# Fitting a minibinder to an enoyl-CoA hydratase/isomerase family protein

The surface covered by this 63-residue minibinder consists of an exposed β-strand and the helices and loops around it, in a bacterial enoyl-CoA hydratase/isomerase family protein. All structures and binding effects described here are predicted by computation, not measured in a laboratory.

Target sequence: MLPWTMKKPVIAAVQGHVMGGGCELVMLCDLTIAADNASFGEPEVRFSSVGPALVMPMIIGYKKARELLYFGDTIDAGTALALGMVNRVVPLAELREASLRWAKRLSLISPEALYATKRAINRGADAAGFRTAIYAGLDVVGPLYATKTEFGQKFREMVATEGVPAAVRWRAAQFKE

Starting binder: HDDDVVLVEFIPPADPEDYDMSLVLSKGVNGEEPRQFTILFDGIDYYVYDEDGKEVPLEEVFQ

Computed backbone of the complex, before any changes:
């Protein structure tokens, strides 16, 4: 469950389409600052319902999470902010400077205090069943993804023989059909 | 301390056809040159590649 479980605080600065597993990684970061052009969701819920379905209810609540995951809708940055999915929204042109300034503010705080605070929060979440729910959910959906493992294997093979750009184009072509 | 906070930029690829790919920049708080990674998700696993196209563990993104 990186970055959730790691010692250091993690700031995610996001822009554009934050979808599927990217959305899951972002929600597992300690803090998120988003550009005003950001959108979030699981539009391909039929292929990737595992990640955001496991984390999202605990971040934004069950009612909103079910709405997004059942319909496959996306939300804009303003809505994500209102739901507590992200901490701040800034204009895209300001994202890099704002995120660096935010990271620098945290770097002035005692690392031991930040680690202790993060550990206390995470232990509370584990006591409330956060980690257990994720693993229980994986047991339900794991069999559904058996054929997707074959895509993963083919993707890795293509990276090894043709390089990352070719593998990415190959994968994108599979979904255009 | 600069190495006690992780900042990661998530940037979508320029080509909208590559919507499952995220260009991730891991950087220090003092504006050091960020490391670039490509991350893809296949519904179960993350595949992470460094600037040279070498597959690396996800942990390197958050160093």
């Amino acid at each position: 469950m990186l970055p959730w479980t790691m010692k250091k605080p993690v700031i995610a600065a996001v822009q554009g389409h934050v979808m599927g597993g990217g959305c899951e990684l972002v929600m597992l970061c300690d803090l998120t600052i988003a550009a005003d052009n950001a959108s979030f969701g699981e539009p391909e819920v039929r292929f990737s319902s595992v990640g955001p379905a496991l984390v999202m209810p605990m971040i934004i609540g069950y009612k909103k999470a079910r709405e997004l995951l059942y319909f496959g809708d996306t939300i804009d940055a303003g809505t994500a902010l209102a739901l507590g999915m992200v901490n701040r929204v800034v204009p895209l042109a300001e994202l890099r400077e704002a995120s660096l300034r935010w990271a620098k503010r945290l770097s002035l705080i005692s690392p031991e205090a930040l680690y202790a605070t993060k550990r206390a929060i995470n232990r509370g979440a584990d006591a409330a069943g956060f980690r257990t729910a994720i693993y229980a959910g994986l047991d339900v959906v794991g069999p559904l993804y058996a054929t997707k493992t074959e895509f993963g294997q083919k993707f890795r093979e293509m990276v090894a023989t043709e390089g990352v750009p070719a593998a990415v184009r190959w994968r994108a072509a599979q979904f255009k059909e | 301390h600069d190495d006690d906070v992780v900042l990661v930029e998530f940037i979508p690829p320029a080509d909208p056809e590559d919507y499952d790919m995220s260009l991730v920049l891991s950087k220090g708080v003092n504006g050091e040159e960020p490391r670039q990674f490509t991350i893809l998700f296949d519904g179960i696993d993350y595949y992470v590649y460094d600037e040279d196209g070498k597959e690396v563990p996800l942990e390197e993104v958050f160093q």

The binder's first strand pairs with the target's through backbone hydrogen bonds from Val6, Val8 and Phe10. Nearby, binder Val5 and Leu7 lean against a target helix, and Glu9 forms a salt bridge with target Arg96. Each candidate is compared with the baseline, the best design so far, and its replacements carry forward only if it improves on that design.

## The paired strand and the neighbouring helix

Candidate 1, E9L/D45E, is predicted to bind worse than the starting binder. Leucine at position 9 cannot form the salt bridge with target Arg96 and only grazes Ala13. Binder position 45 has no stable contact in either form, so the lost charge pair is the likelier cause.

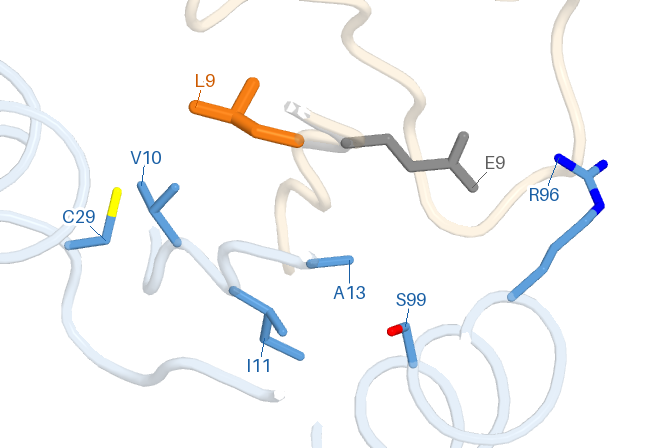
E9L near target Ala13 and Arg96, with the old side chain gray, the new one orange and target residues blue. The close-ups each come from a single predicted structure, whose polar contacts are dashed; the text counts only contacts that most of the models share.

With V5A/D18E/L40M, the modelled interaction gets weaker. Binder Val5 touches target Ala103, Leu106 and Ser107, whereas the smaller alanine reaches only Leu106. That loss may outweigh binder Glu18's closer approach to target Val168 and Ala172. Methionine at position 40 keeps the contact with target Phe155.

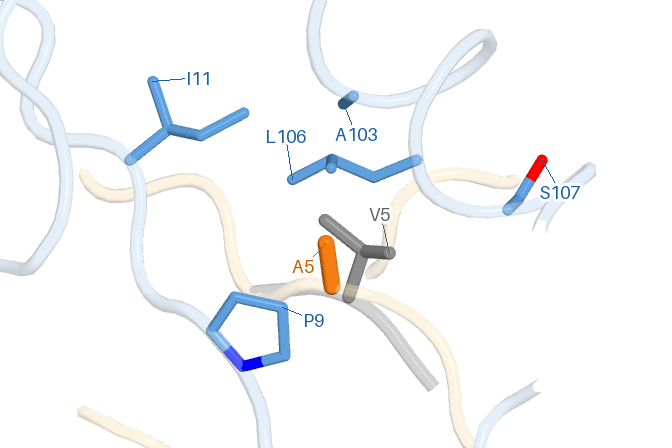
V5A beside target Ala103, Leu106 and Ser107.

V5T/E9D/L58I underperforms in silico. Threonine preserves much of valine's packing but brings a hydroxyl among nonpolar target residues Ile11, Ala103 and Leu106, while the shorter aspartate loses the bridge to Arg96. Either could be costly. Binder position 58 stays at the margin of the interface.

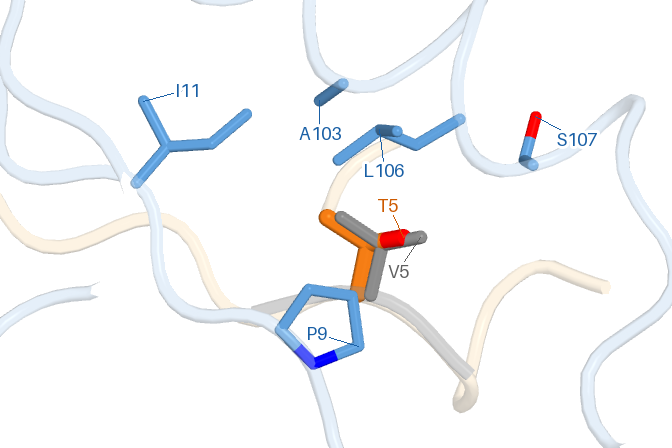
V5T beside target Ile11, Ala103 and Leu106.

Candidate 4, V5T/V6N/E9D, is far less likely to bind, by the model. No reliable placement emerges, so its contacts cannot be read. In the baseline, binder Val6 pairs with the backbone of target Pro9 and Ile11; asparagine favors strands less than valine and may unsettle that pairing.

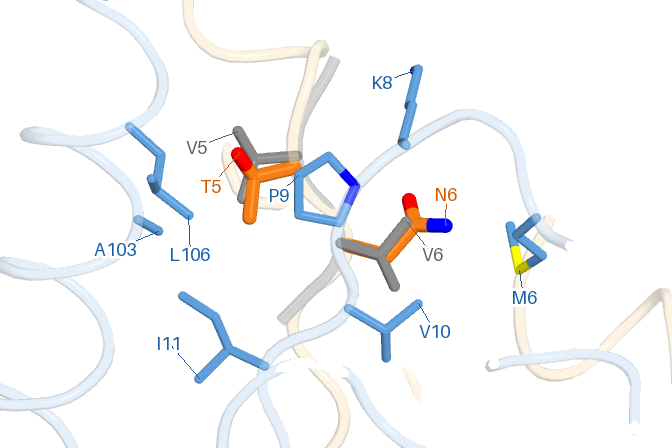
V6N and V5T with target Lys8, Pro9, Val10, Ile11 and Leu106.

## The loops and the face of the sheet

G31S/P34E is predicted to improve binding, and both replacements enter the baseline. Where binder Pro34 has no lasting contact, glutamate forms a salt bridge with target Arg96, and binder Glu9 also settles against that arginine. Position 31 remains uninvolved, so the added charge pair is the plausible explanation, although neither replacement is tested alone.

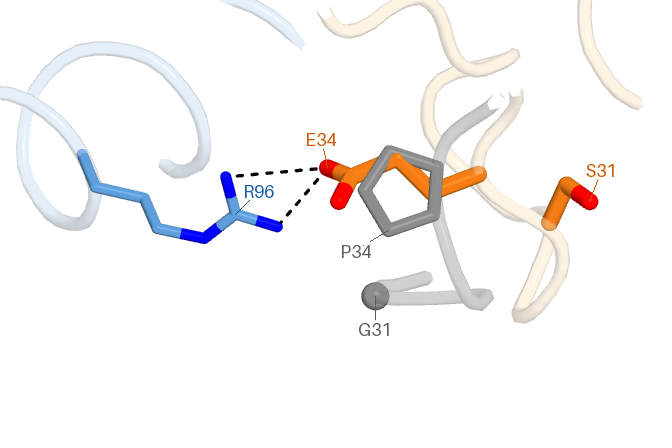
P34E and G31S with target Arg96, the old binder laid onto the new pose.

V6I/Y19R/N30D leaves predicted binding about the same, and the baseline stands. Isoleucine, β-branched like valine, preserves the strand pairing. Arginine at position 19 keeps tyrosine's contact with target Met19 and adds Pro43, while binder position 30 gives up only glancing contacts.

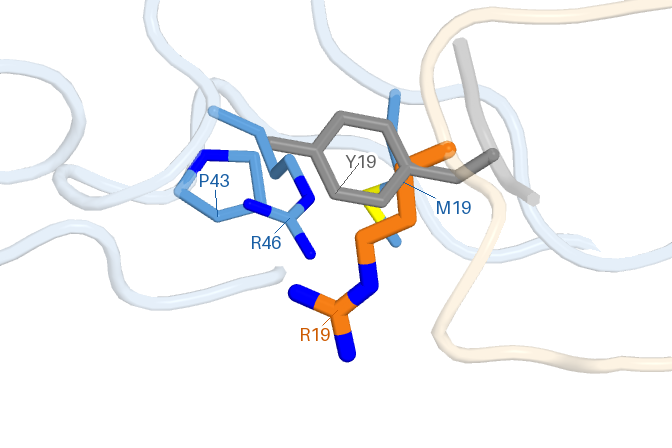
Y19R near target Met19, Pro43 and Arg46, with the binders superimposed.

The modelled interaction weakens with M21S/L25I. Binder Met21 has no steady contact in this baseline, and serine merely brushes target Arg96's distant counterpart Arg171. Binder position 25 loses its light touch on Arg96, and binder Glu9 no longer rests against that arginine, which hints at an indirect cost.

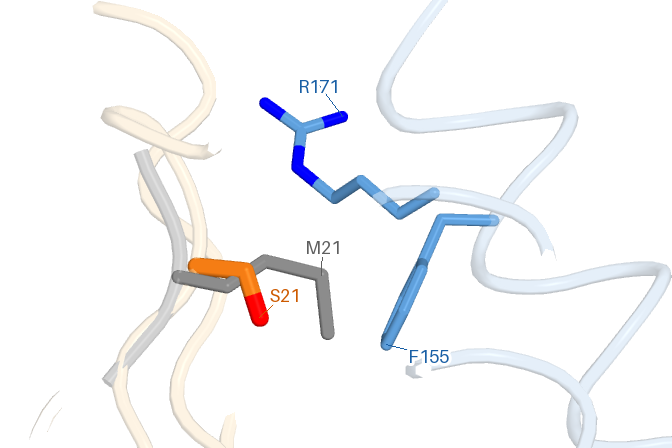
M21S near target Phe155 and Arg171, with the binders superimposed.

Candidate 8, V29P/F62Y, roughly matches the baseline in silico and is not kept. Proline retains valine's contacts with target Ala103 and Lys104. Tyrosine still covers target Pro3, Met6 and Val10, though not Leu2 or Leu25, suggesting that a ring of similar size is tolerated.

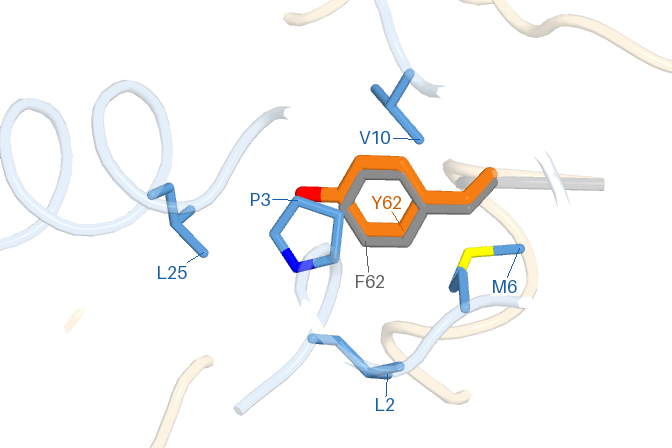
F62Y by target Pro3, Met6 and Val10, with the binders superimposed.

D20N/L25A/E34L is predicted to impair binding. Leucine removes the salt bridge from position 34 to target Arg96, and binder Ala25 and Glu9 both lose nonpolar contact with that arginine. Binder Asn20 gains only faint contacts, so the losses around Arg96 seem the better explanation.

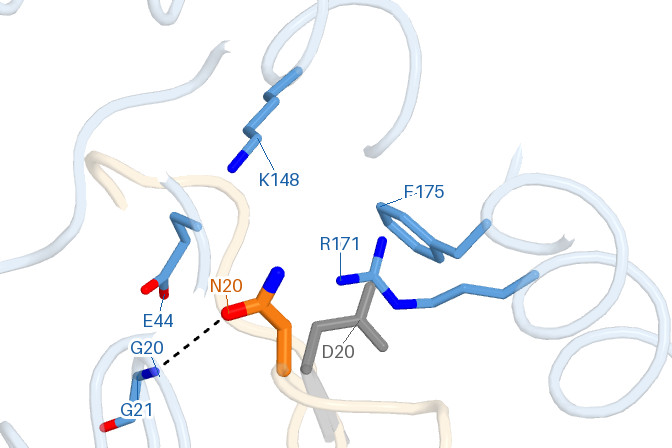
D20N near target Lys148, Arg171 and Phe175, with the binders superimposed.

With D3F/L25V/F41L, the modelled interaction becomes much weaker. Binder Phe41 lies across target Gly21, Gly22 and Leu25, but leucine reaches only Gly21. Glycines leave the backbone exposed, which probably suits a flat ring. Binder position 3 stays peripheral, while Glu9 again loses its packing against target Arg96, so the cost may be shared.

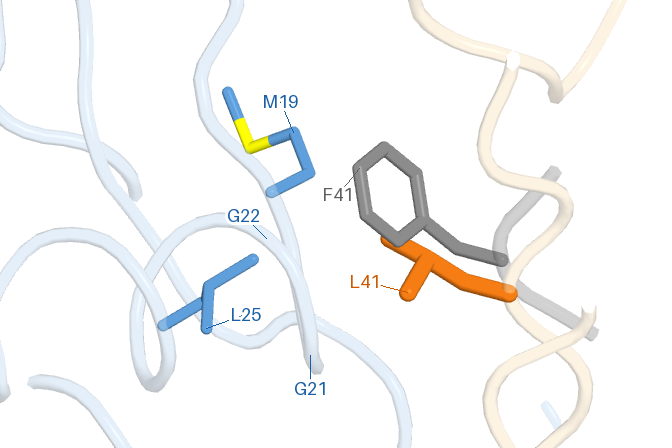
F41L beside target Gly21, Gly22 and Leu25.

E17A/D18N/E59Q makes no clear difference to predicted binding and is set aside. Previously uninvolved loop positions now reach the target: Ala17 meets target Phe175, and Asn18 hydrogen-bonds to the backbone of target Ala172. Position 59 stays against target Leu2. Added contacts do not necessarily improve a design.

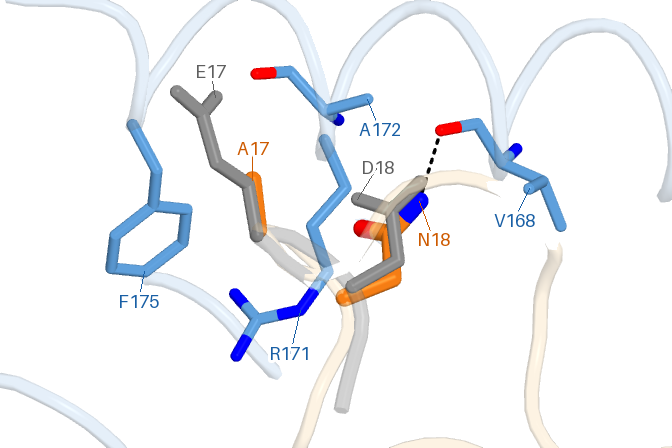
D18N and E17A near target Ala172 and Phe175, with the binders superimposed.

## Around the target's N-terminal segment

Candidate 12, V6N/E9D, is predicted to bind far worse. Binder Asn6 keeps the backbone pairing but shifts from target Lys8 to Val10, and binder Asp9 keeps the Arg96 salt bridge without glutamate's packing. These modest changes do not explain so large a drop. Asparagine's weak strand preference may contribute, but it is never tested apart from E9D.

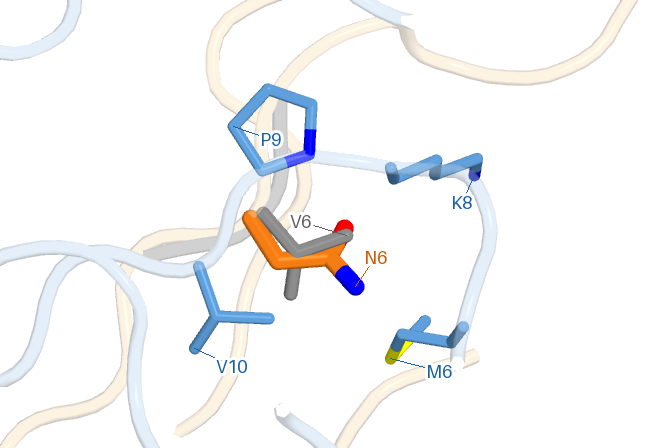
V6N by target Lys8, Pro9 and Val10, with the binders superimposed.

E17D/V24A/G28N outperforms the baseline in silico and takes its place. Asparagine at position 28 supplies a hydrogen bond to target Lys8 where glycine has no stable contact, and nearby binder Asn30 gains one to target Ser107. Positions 17 and 24 make no steady contact before or after. The new bonds may explain the gain, though effects on the binder's own shape remain possible.

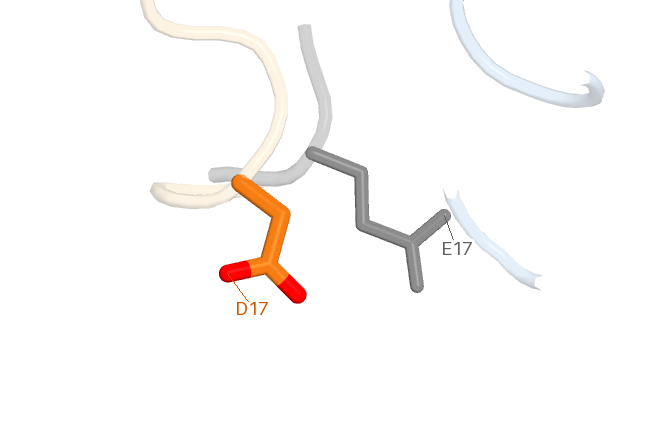
E17D with the binders superimposed and no target residue close enough to draw.

F41R/E55R/F62W greatly weakens the modelled interaction. Binder Arg41 gains a salt bridge with target Glu44 but leaves Gly22 and Leu25. Reversing the charge at position 55 breaks a bridge to target Arg156, and tryptophan at position 62 loses target Met6 and Val10. Any of these could contribute.

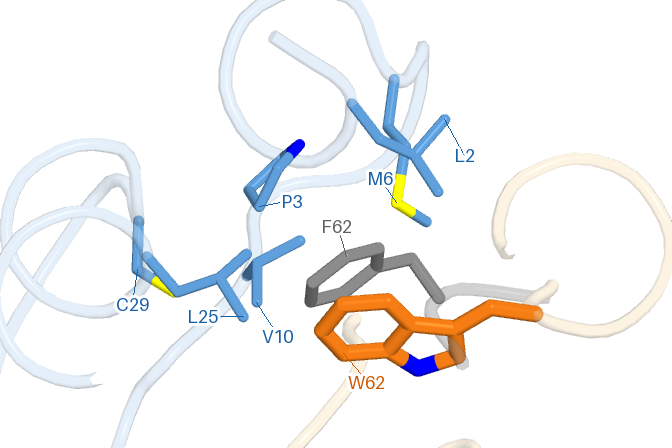
F62W among target Leu2, Pro3, Met6, Val10 and Leu25.

## The flanking helices

Candidate 15, L7W/N28Q, is less likely to bind, by the model. Tryptophan hydrogen-bonds to target Ser99 and moves against Arg96, giving up leucine's contact with Ile11. Binder Glu9 loses its salt bridge, perhaps crowded out by the ring. The longer glutamine also forfeits the hydrogen bond to target Lys8.

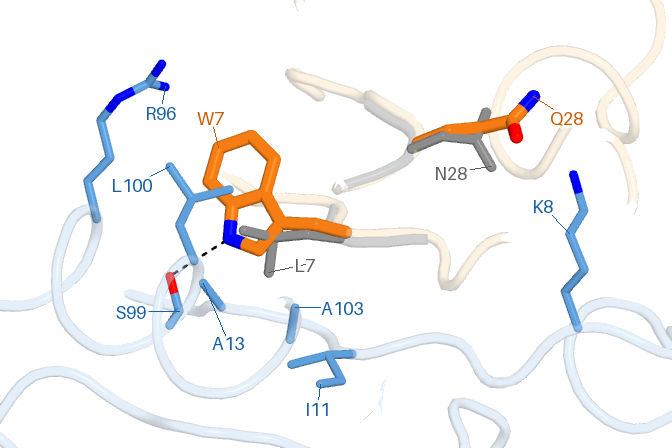
L7W and N28Q with target Lys8, Ile11, Arg96 and Ser99.

For P13E/I44L, predicted binding is worse. Binder Glu13 gains a backbone hydrogen bond with target His17, while leucine at position 44 trades target Pro52 for Val141 and keeps Leu138 and Tyr145. The contacts offer no clear cause; losing proline's rigidity is one possibility.

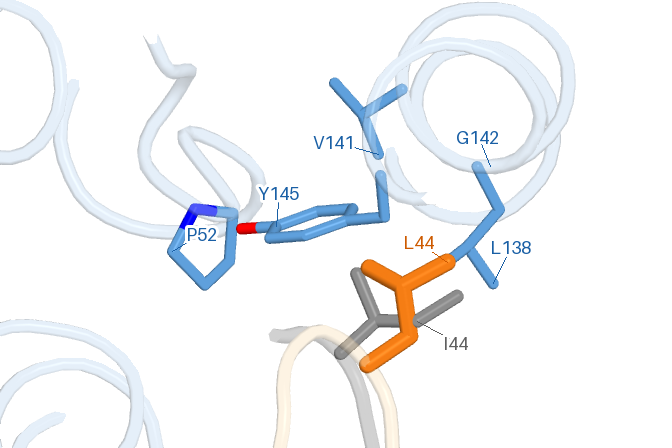
I44L among target Pro52, Leu138, Val141 and Tyr145.

E9K/D20M/Y47F underperforms the baseline in silico. Lysine puts a positive charge near target Arg96, and the salt bridges from binder positions 9 and 34 both disappear. Methionine touches target Arg171 but cannot replace aspartate's charge pairing, while phenylalanine stays against target Arg156. Lost charge complementarity is the likely reason.

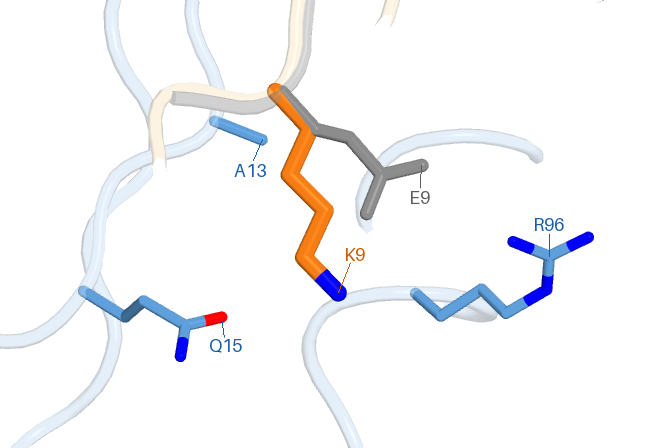
E9K near target Ala13, Gln15 and Arg96.

D15T/F62W is predicted to impair binding severely. Threonine loses the salt bridge to target Lys176. Tryptophan keeps phenylalanine's contacts and adds target Cys29, yet binder Phe41 withdraws from target Gly22 and Leu25. The larger ring may disturb this shared patch, but its effect cannot be separated from the lost bridge.

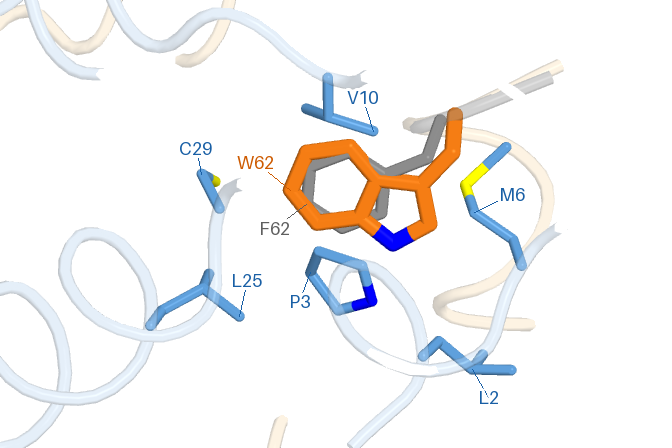
F62W among target Pro3, Met6, Val10, Leu25 and Cys29.

## The interface as a whole

The best design is candidate 13, which carries E17D/V24A/G28N/G31S/P34E and is predicted to bind far better than the starting binder.

Final binder: HDDDVVLVEFIPPADPDDYDMSLALSKNVNSEEERQFTILFDGIDYYVYDEDGKEVPLEEVFQ

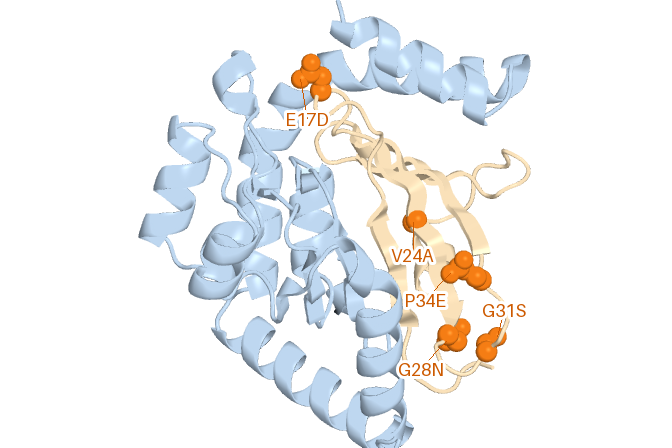
The final complex, with the target pale blue, the binder pale orange and side chains that differ from the start as orange spheres.

The predictions favor a binder that pairs with the target's strand through positions 6, 8 and 10, with valine or isoleucine at 6 and the nonpolar Val5 and Leu7 alongside. They also favor phenylalanine at 41, over target Gly21 and Gly22, and phenylalanine or tyrosine at 62. Binder Leu25 is worth keeping despite its slight contact, since every candidate that replaces it fares worse.

Around this core, the predictions favor acidic side chains facing the target's basic ones: binder Glu9 and Glu34 at Arg96, Asp15 at Lys176, Asp20 at Arg171 and Glu55 at Arg156. Asparagine at 28 adds a hydrogen bond to target Lys8.

Because every candidate combines replacements, preferences at single positions remain inferences. With that caution, the predictions argue against removing or reversing those negative charges, shortening Glu9, placing asparagine at 6, giving up the ring at 41, or fitting tryptophan into positions 7 or 62.